Researcher: The target is a beta-lactamase-inhibitor-like PepSY-like domain-containing protein from Chitinophagaceae, possibly just one domain of it: MKNVILTCIASLVVVAQLSAQQTGRPVITDNLQSMQMNALPVSKIHVKAMRDFLKRDKPAANAEWMIVENGFVVKYTDKNNSHCRSVYNSRGQFSYTIKQYYESNMPRDVRGMVKSQYYDFTITLVEEIITPLRPLVYVVHLEDANTLKNIRISDREMEVKDEYKRNWPK

The starting design is a 69-residue minibinder: NEEEEKKYKKEAEEMAKEMEENLKEVEGEDRKELEAEFEEAKNSKGYEAVKKFYMVKAKYYTVLYKMNQ

A model of the two together, with the target as the first chain:
């Protein structure tokens, strides 16, 4: 279950995404939904989001836009080969970006913080969360033989967000 | 309204001019694909043209990345 990052993100960006529904990558459907509303010109608002996106980042591959119930999402690969998505609300305003990558692309200082306390754990995934006017957040997924942990790091503070037991320890 | 349409038309014209210059540096099959989408955007009007130019621009960046690998 990987919903911890979305819970944190939802708390951080709820005001900016009045009607957006966001869950974690494993449980969020990527299906495009056309807006059922017959009131607003979606294309004009979409242009606003596209303009902002290209000011924030230059995609290295696979820039694909999706219109969702409460806004717009662009999925892309960045120059560091991170799997990224940027989310815009129904008014075309930037809500957040999540970049996913593996330990090899992890910032050295963030990795050092994690390994100083969790030396015997394997880092399986890093999620970097970018929100307006807030410190950068990392969610680091860890595992050992018996345990899965999700660690939140922001402003050089580290906390356990989730902890689960693995099946069938040998 | 008319004022908004003039702004989109101006933005589309500026993006088209920029992309014509950008395309001179792209070669091969990637250039052909970008040119096709560029022409589609040029044949569109107003905010639809601007939207299509932003799609072309995003794809252009992916081509630049490939060229610089």
């Amino acid at each position: 279950m990987k919903n911890v990052i979305l819970t944190c993100i939802a708390s951080l960006v709820v005001v900016a995404q009045l009607s957006a529904q966001q869950t974690g990558r494993p449980v969020i459907t990527d299906n495009l939904q056309s807006m059922q509303m017959n009131a607003l010109p979606v294309s004009k608002i979409h242009v606003k989001a596209m303009r902002d996106f290209l000011k924030r980042d230059k995609p290295a591959a696979n820039a694909e836009w999706m219109i969702v119930e409460n806004g717009f999402v662009v999925k892309y690969t960045d120059k560091n080969n991170s799997h990224c998505r940027s989310v815009y609300n129904s008014r075309g305003q930037f809500s957040y970006t999540i970049k996913q990558y593996y330990e090899s692309n992890m910032p050295r200082d963030v990795r050092g913080m994690v390994k100083s306390q969790y030396y015997d754990f394997t880092i399986t995934l890093v999620e970097e969360i970018i929100t307006p006017l807030r410190p950068l957040v990392y969610v680091v997924h860890l595992e050992d033989a018996n345990t899965l942990k999700n660690i939140r790091i922001s402003d050089r503070e580290m906390e356990v967000k989730d902890e689960y037991k693995r099946n069938w320890p040998k | 309204n008319e004022e908004e349409e003039k702004k989109y038309k101006k933005e589309a014209e500026e993006m088209a001019k920029e992309m014509e210059e950008n395309l001179k540096e792209v070669e091969g099959e990637d250039r052909k694909e970008l040119e096709a989408e560029f022409e589609e955007a040029k044949n569109s009007k107003g905010y639809e043209a601007v939207k299509k130019f932003y799609m072309v621009k995003a794809k252009y960046y992916t081509v630049l990345y490939k060229m610089n690998q």

Where do they meet?

Modeller: Mainly along the target's helical residues between Val42 and Leu54 and the loop that follows. The binder's third helix lies across this surface, while its first helix supplies salt bridges, Glu4 to target Lys44 and Glu11 to target Arg51. All structures and binding changes here are computed, with no measurement to confirm them. Each step alters the binder and is compared with the baseline, the best design so far.

Researcher: What happens with Ala58→Leu + Tyr61→Phe + Thr62→Arg + Tyr65→Trp?

Modeller: A large predicted loss. In the baseline, binder Tyr61 rests on target Leu54, Lys58 and Pro59, while binder Thr62 and Tyr65 share target Ala60. Extra bulk may crowd that loop, but the variant has no reliable placement, so its contacts are unknown.

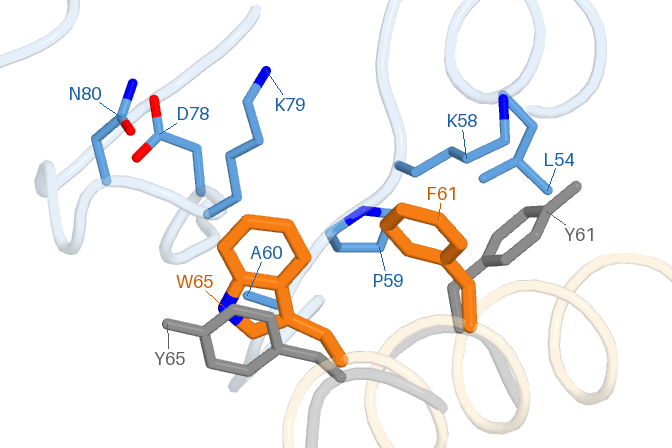
Tyr65→Trp and Tyr61→Phe on the baseline pose near target Leu54, Pro59 and Lys79, with old side chains gray, new ones orange and target residues blue. Dashes in these pictures mark polar contacts in a single prediction; the text goes by what most predictions agree on, which may be fewer bonds.

Researcher: And Glu4→Asp + Tyr8→Leu + Val50→Ser + Met55→Phe?

Modeller: It scores far below the baseline and has no clear docking position. Aspartate shortens the binder's reach toward target Lys44, and phenylalanine puts a rigid ring where flexible methionine meets target Met50. Binder Tyr8 and Val50 only graze the target to begin with.

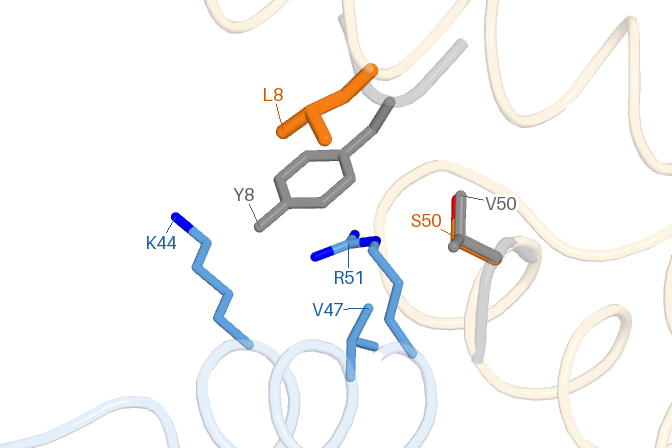
Tyr8→Leu and Val50→Ser on the baseline pose beside target Lys44, Val47 and Arg51.

Researcher: How does Glu11→Lys + Lys51→Met + Tyr54→Leu fare?

Modeller: It is a much poorer predicted binder, with an uncertain pose. The charge facing target Arg51 turns positive, and the binder gives up Tyr54, which hydrogen-bonds to that arginine and covers target Val47, Met50 and Leu54. Either could be costly.

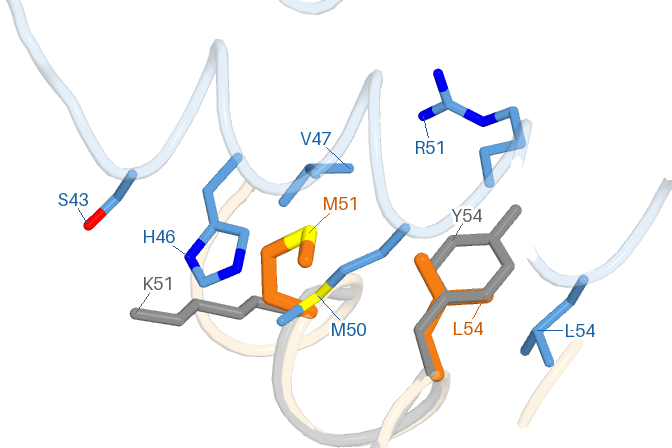
Tyr54→Leu and Lys51→Met on the baseline pose near target Val47, Met50 and Arg51.

Researcher: What about Glu11→Lys + Tyr47→Arg + Tyr54→His?

Modeller: The predicted loss is large, and no dependable complex emerges. Histidine offers less hydrophobic surface than binder Tyr54. The substitutions also put positive charges where the binder meets target Arg51 and Lys44, so repulsion is plausible.

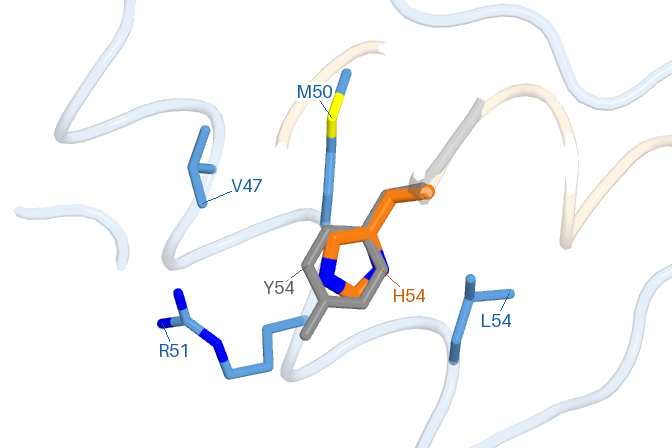
Tyr54→His on the baseline pose facing target Val47, Met50, Arg51 and Leu54.

Researcher: And Lys51→Tyr + Tyr61→Val + Tyr65→Trp?

Modeller: This scores far below the baseline, without a settled pose. A ring replaces the slender lysine lying against target Val47 and Met50, and valine probably cannot span target Leu54 and Pro59 as binder Tyr61 does.

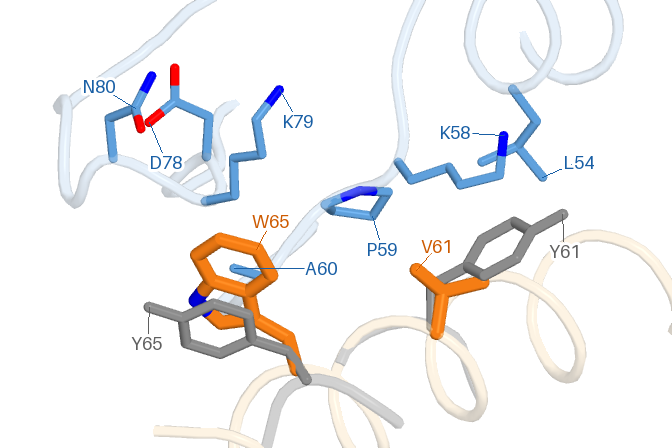
Tyr65→Trp and Tyr61→Val on the baseline pose near target Leu54, Pro59 and Lys79.

Researcher: What comes of Glu4→Asp + Glu11→Arg + Lys57→Leu + Tyr65→Trp?

Modeller: A much poorer predicted binder that cannot be placed with confidence. Leucine might suit target Leu54, which binder Lys57 touches. However, both acidic residues in the salt bridges change, one to a charge that should repel target Arg51.

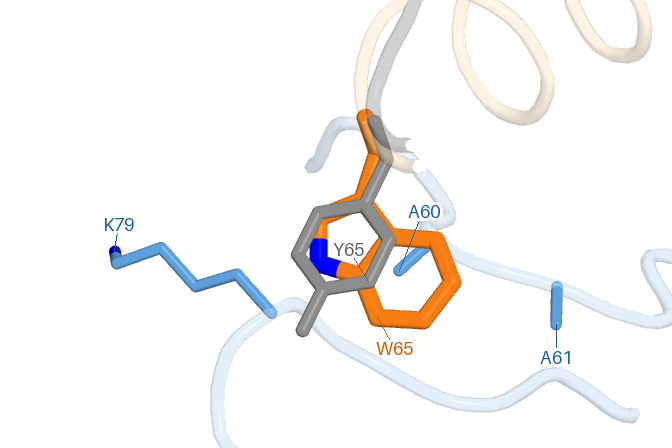
Tyr65→Trp on the baseline pose beside target Ala60, Ala61 and Lys79.

Researcher: How about Glu37→Leu + Thr62→Arg + Tyr65→Phe?

Modeller: Predicted binding falls sharply, and the pose is unresolved. Binder Glu37 has no lasting target contact. Long, charged arginine may fit badly where binder Thr62 nestles against target Pro59, Ala60 and Ala61, though that substitution is not isolated.

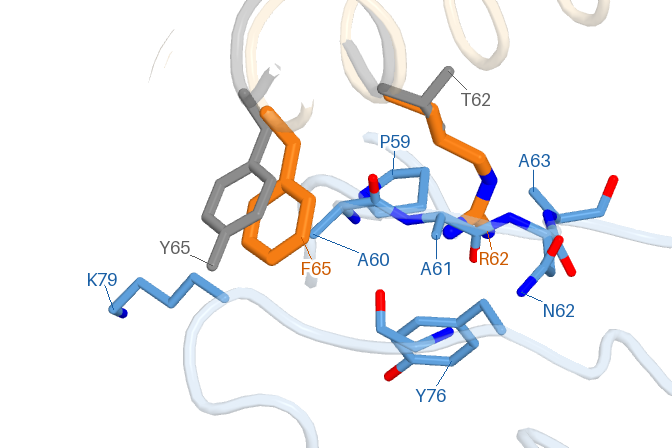
Thr62→Arg and Tyr65→Phe on the baseline pose near target Pro59, Ala60, Ala61 and Lys79.

Researcher: And Lys51→Leu + Thr62→Ser + Val63→Ile + Tyr65→Trp?

Modeller: It lands far below the baseline, with no trustworthy pose. Leucine looks compatible with target Val47 and Met50, serine removes just a methyl group beside the target loop, and binder Val63 is outside the interface. The contacts offer no clear explanation.

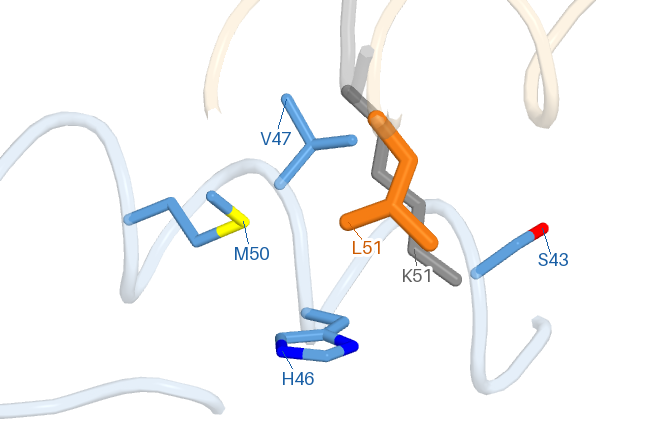
Lys51→Leu beside target Ser43, His46, Val47 and Met50.

Researcher: What does Tyr47→Trp + Lys51→Ile + Met55→Val + Tyr65→Glu do?

Modeller: It brings a large predicted loss and no convincing placement. Glutamate could in principle pair with target Lys79. But isoleucine and valine branch near the backbone, which suits a helix less well and shortens the reach toward target Met50.

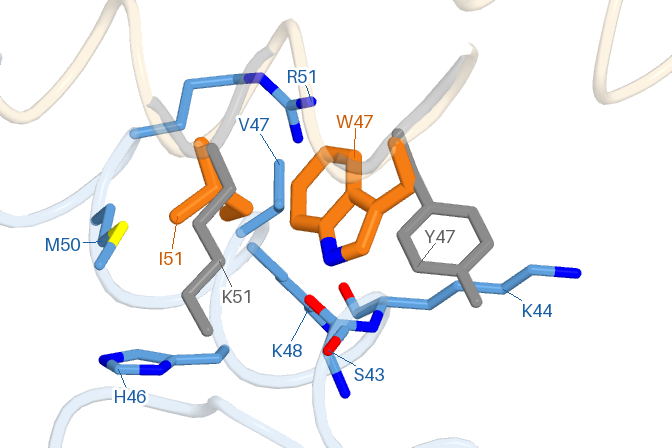
Tyr47→Trp and Lys51→Ile on the baseline pose near target Ser43, Lys44, Val47 and Met50.

Researcher: Then Glu4→Trp + Lys51→Glu + Met55→Ile?

Modeller: That is a far poorer predicted binder, its position undefined. Tryptophan cannot form the salt bridge to target Lys44, and glutamate brings negative charge toward target Val47 and Met50, which cannot compensate it.

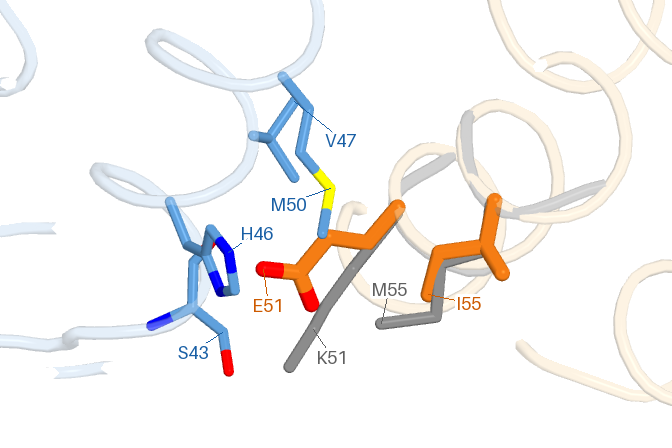
Lys51→Glu and Met55→Ile on the baseline pose near target Ser43, Val47 and Met50.

Researcher: And Lys51→Leu + Ala58→Asp + Met67→Lys?

Modeller: It scores far below the baseline and docks ambiguously. Binder Ala58 only brushes target Leu54, Pro59 and Ala63, and an aspartate among those nonpolar groups would probably be costly to strip of water. Binder Met67 has no steady partner on the target.

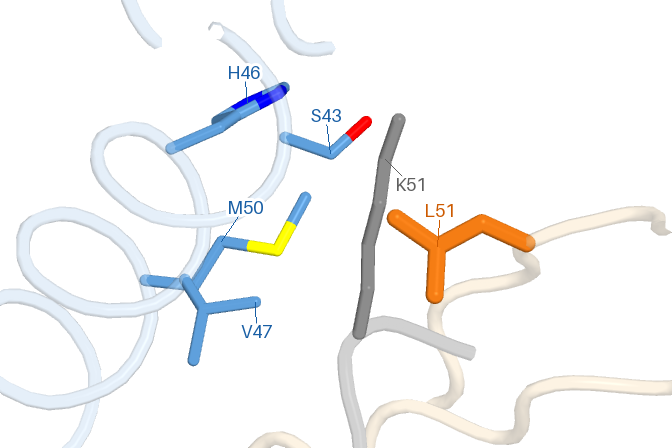
Lys51→Leu on the baseline pose beside target Ser43, Val47 and Met50.

Researcher: What about Glu11→Tyr + Glu48→Met + Lys51→Glu + Ala58→Arg?

Modeller: The prediction is a large loss, with no credible pose. The binder forfeits its charge pairing with target Arg51 and introduces a charge near target Leu54, either of which may hurt. Binder Glu48 only skims target Ser43.

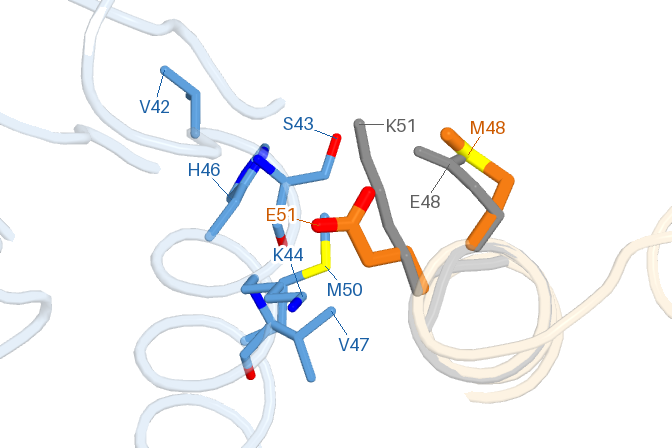
Lys51→Glu and Glu48→Met on the baseline pose near target Ser43, Val47 and Met50.

Researcher: How does Tyr47→Phe + Lys57→Glu + Ala58→Ile + Tyr61→Phe compare?

Modeller: It is a poorer predicted binder, and it sits differently. Binder Glu57 forms salt bridges with target Lys75 and Arg85, binder Ile58 meets target Met66 and Val73, and binder Phe61 lies on target Arg85, Ile98 and Gln100. Binder Phe47 has no stable contact. These new pairings apparently do not make up for the old ones around target Leu54.

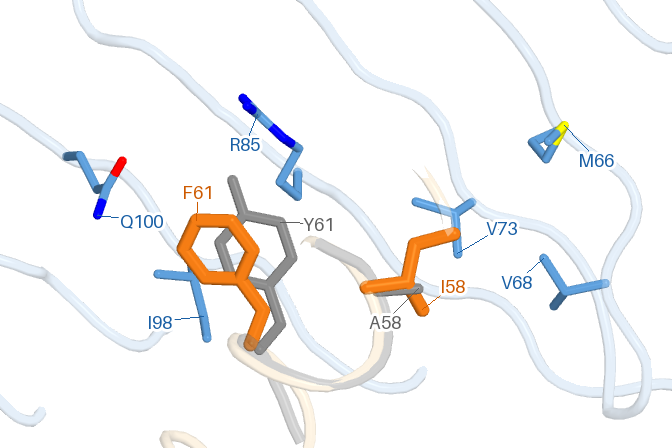
Tyr61→Phe and Ala58→Ile, with the old binder laid onto the new pose, near target Met66, Val73, Arg85 and Ile98.

Researcher: And Lys51→Gln + Tyr60→Trp + Tyr65→Lys?

Modeller: A large predicted gain, and all three substitutions enter the baseline. Binder Gln51 retains the lysine's contacts with target Val47 and Met50, and adds hydrogen bonds to the backbone of target Val42, Ser43 and Ile45. Its neutral amide can both donate and accept hydrogen bonds, which suits exposed backbone. That is the likeliest explanation, although the substitutions come together.

Binder Trp60 stays clear of the target, and binder Lys65 keeps target Ala60 but not Lys79. Elsewhere, binder Val50 settles onto target Val47, and binder Met55 reaches target Val42 and Trp65. Binder Glu4 loses its salt bridge and binder Tyr47 leaves target Ser43 and Lys44, so those contacts seem dispensable.

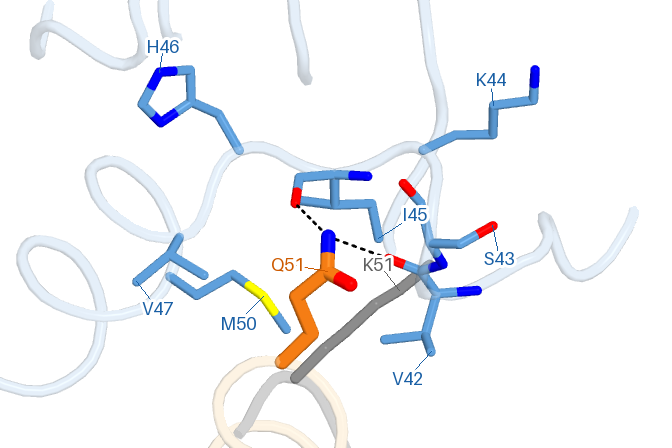
Lys51→Gln among target Val42, Ser43, Ile45, Val47 and Met50.

Researcher: From that baseline, what about Gln51→Phe + Tyr54→Met + Thr62→Leu?

Modeller: It scores far lower, and the pose becomes uncertain. Phenylalanine's side chain cannot make the glutamine's hydrogen bonds to the target backbone, and methionine lacks the tyrosine's ring and hydroxyl beside target Arg51. Added hydrophobicity seems a poor exchange.

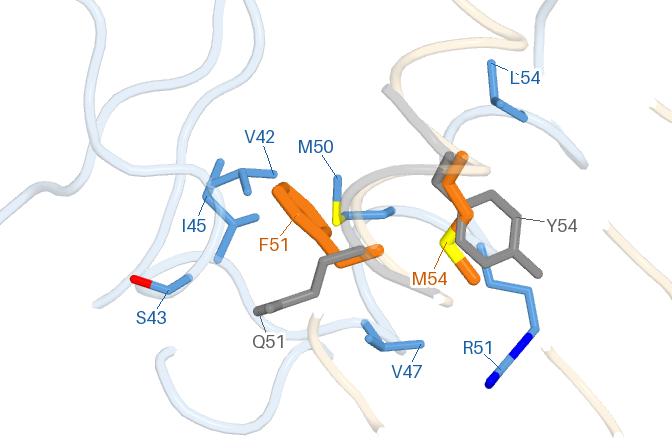
Gln51→Phe and Tyr54→Met on the baseline pose near target Val42, Ser43, Met50 and Arg51.

Researcher: And Val50→Tyr + Lys52→Gly + Thr62→Ser + Lys65→Arg?

Modeller: A large predicted loss, with no firm placement. Tyrosine may be too big where binder Val50 meets target Val47. Binder Lys52 hardly contacts the target, but glycine there could loosen the binding helix. The substitutions facing target Ala60 are chemically milder.

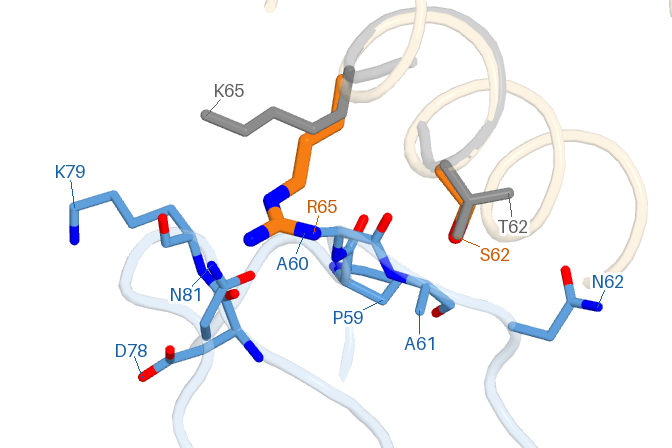
Lys65→Arg and Thr62→Ser on the baseline pose beside target Pro59, Ala60 and Ala61.

Researcher: What happens with Met15→Ala + Arg31→Lys + Val56→Ile + Ala58→Met?

Modeller: It is a better predicted binder and becomes the baseline, with all four substitutions. Binder Ala58 rests only on target Leu54, whereas the methionine also reaches target Met50, Phe53 and Trp65. A long, flexible, nonpolar chain plausibly fills that hydrophobic patch. The other substituted positions have no steady target contact, though they could act through the fold.

The gain comes despite binder Tyr54 losing its hydrogen bond to target Arg51, binder Met55 leaving target Trp65, and binder Thr62 leaving target Pro59.

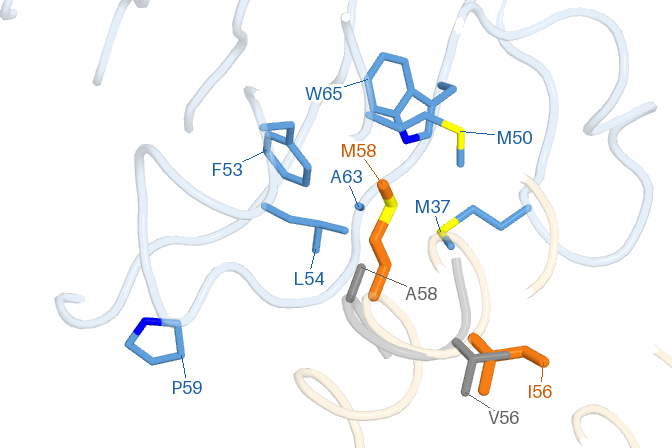
Ala58→Met and Val56→Ile with target Met50, Phe53, Leu54 and Trp65.

Researcher: How about Gln51→Lys + Tyr54→Phe + Met58→Ser?

Modeller: It scores far below the baseline and moves to another surface. Binder Lys51 pairs with target Glu143, binder Phe54 lies around target Leu148 and Tyr164, and binder Ser58 makes only glancing contact. Removing both the amide and the methionine probably leaves too little to hold the original site.

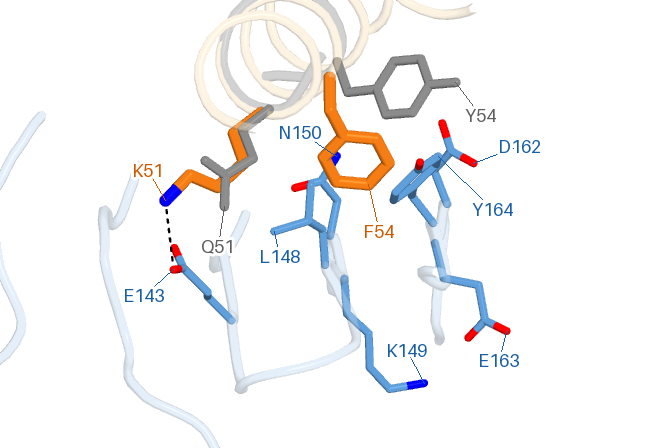
Tyr54→Phe and Gln51→Lys, with the old binder laid onto the new pose, near target Glu143, Leu148 and Tyr164.

Researcher: And Gln51→Tyr + Tyr54→Asp + Met58→Ser + Lys59→Ser?

Modeller: The predicted loss is large, and the binder relocates. Binder Tyr51 touches target Thr131, while binder Asp54, Ser58 and Ser59 hydrogen-bond to target Tyr96, Glu127, and Lys161 and Asp162, respectively. These polar contacts seem not to replace the backbone bonds and the packing around target Met50 and Leu54.

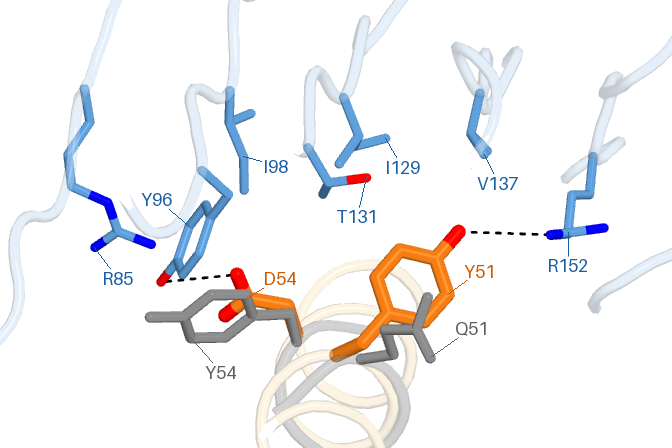
Gln51→Tyr and Tyr54→Asp, with the old binder laid onto the new pose, near target Tyr96 and Thr131.

Researcher: Which design is best overall?

Modeller: The one carrying Met15→Ala + Arg31→Lys + Lys51→Gln + Val56→Ile + Ala58→Met + Tyr60→Trp + Tyr65→Lys. It scores far above the start, with a confidently predicted interface: NEEEEKKYKKEAEEAAKEMEENLKEVEGEDKKELEAEFEEAKNSKGYEAVQKFYMIKMKWYTVLKKMNQ

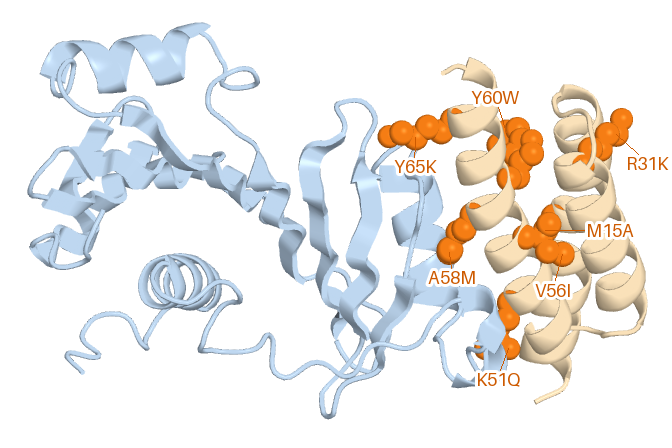
The final complex, with the target pale blue, the binder pale orange and side chains that differ from the start as orange spheres.

Researcher: What does this target want from a binder?

Modeller: The predictions favor a helix that combines backbone hydrogen bonding with hydrophobic packing. At binder position 51 they favor glutamine, facing the backbone of target Val42, Ser43 and Ile45. At position 58 they favor methionine, against target Met50, Phe53, Leu54 and Trp65. Hydrophobicity alone seems insufficient there, since the leucine and isoleucine variants score lower, albeit alongside other substitutions.

Around these, binder Tyr54 and Tyr61 provide broad rings over target Leu54, which binder Lys57 also touches. Binder Met55 covers target Val42 and Met50, binder Val50 and Tyr47 meet target Val47, with that tyrosine hydrogen-bonding to its backbone, and acidic binder Glu11 pairs with target Arg51.

The predictions argue against positive charge facing target Arg51, replacing the binder's Gln51 or Tyr54, charged or small polar residues at binder position 58, and glycine within the binding helix. Every step changes several residues, so each preference is an inference from combinations.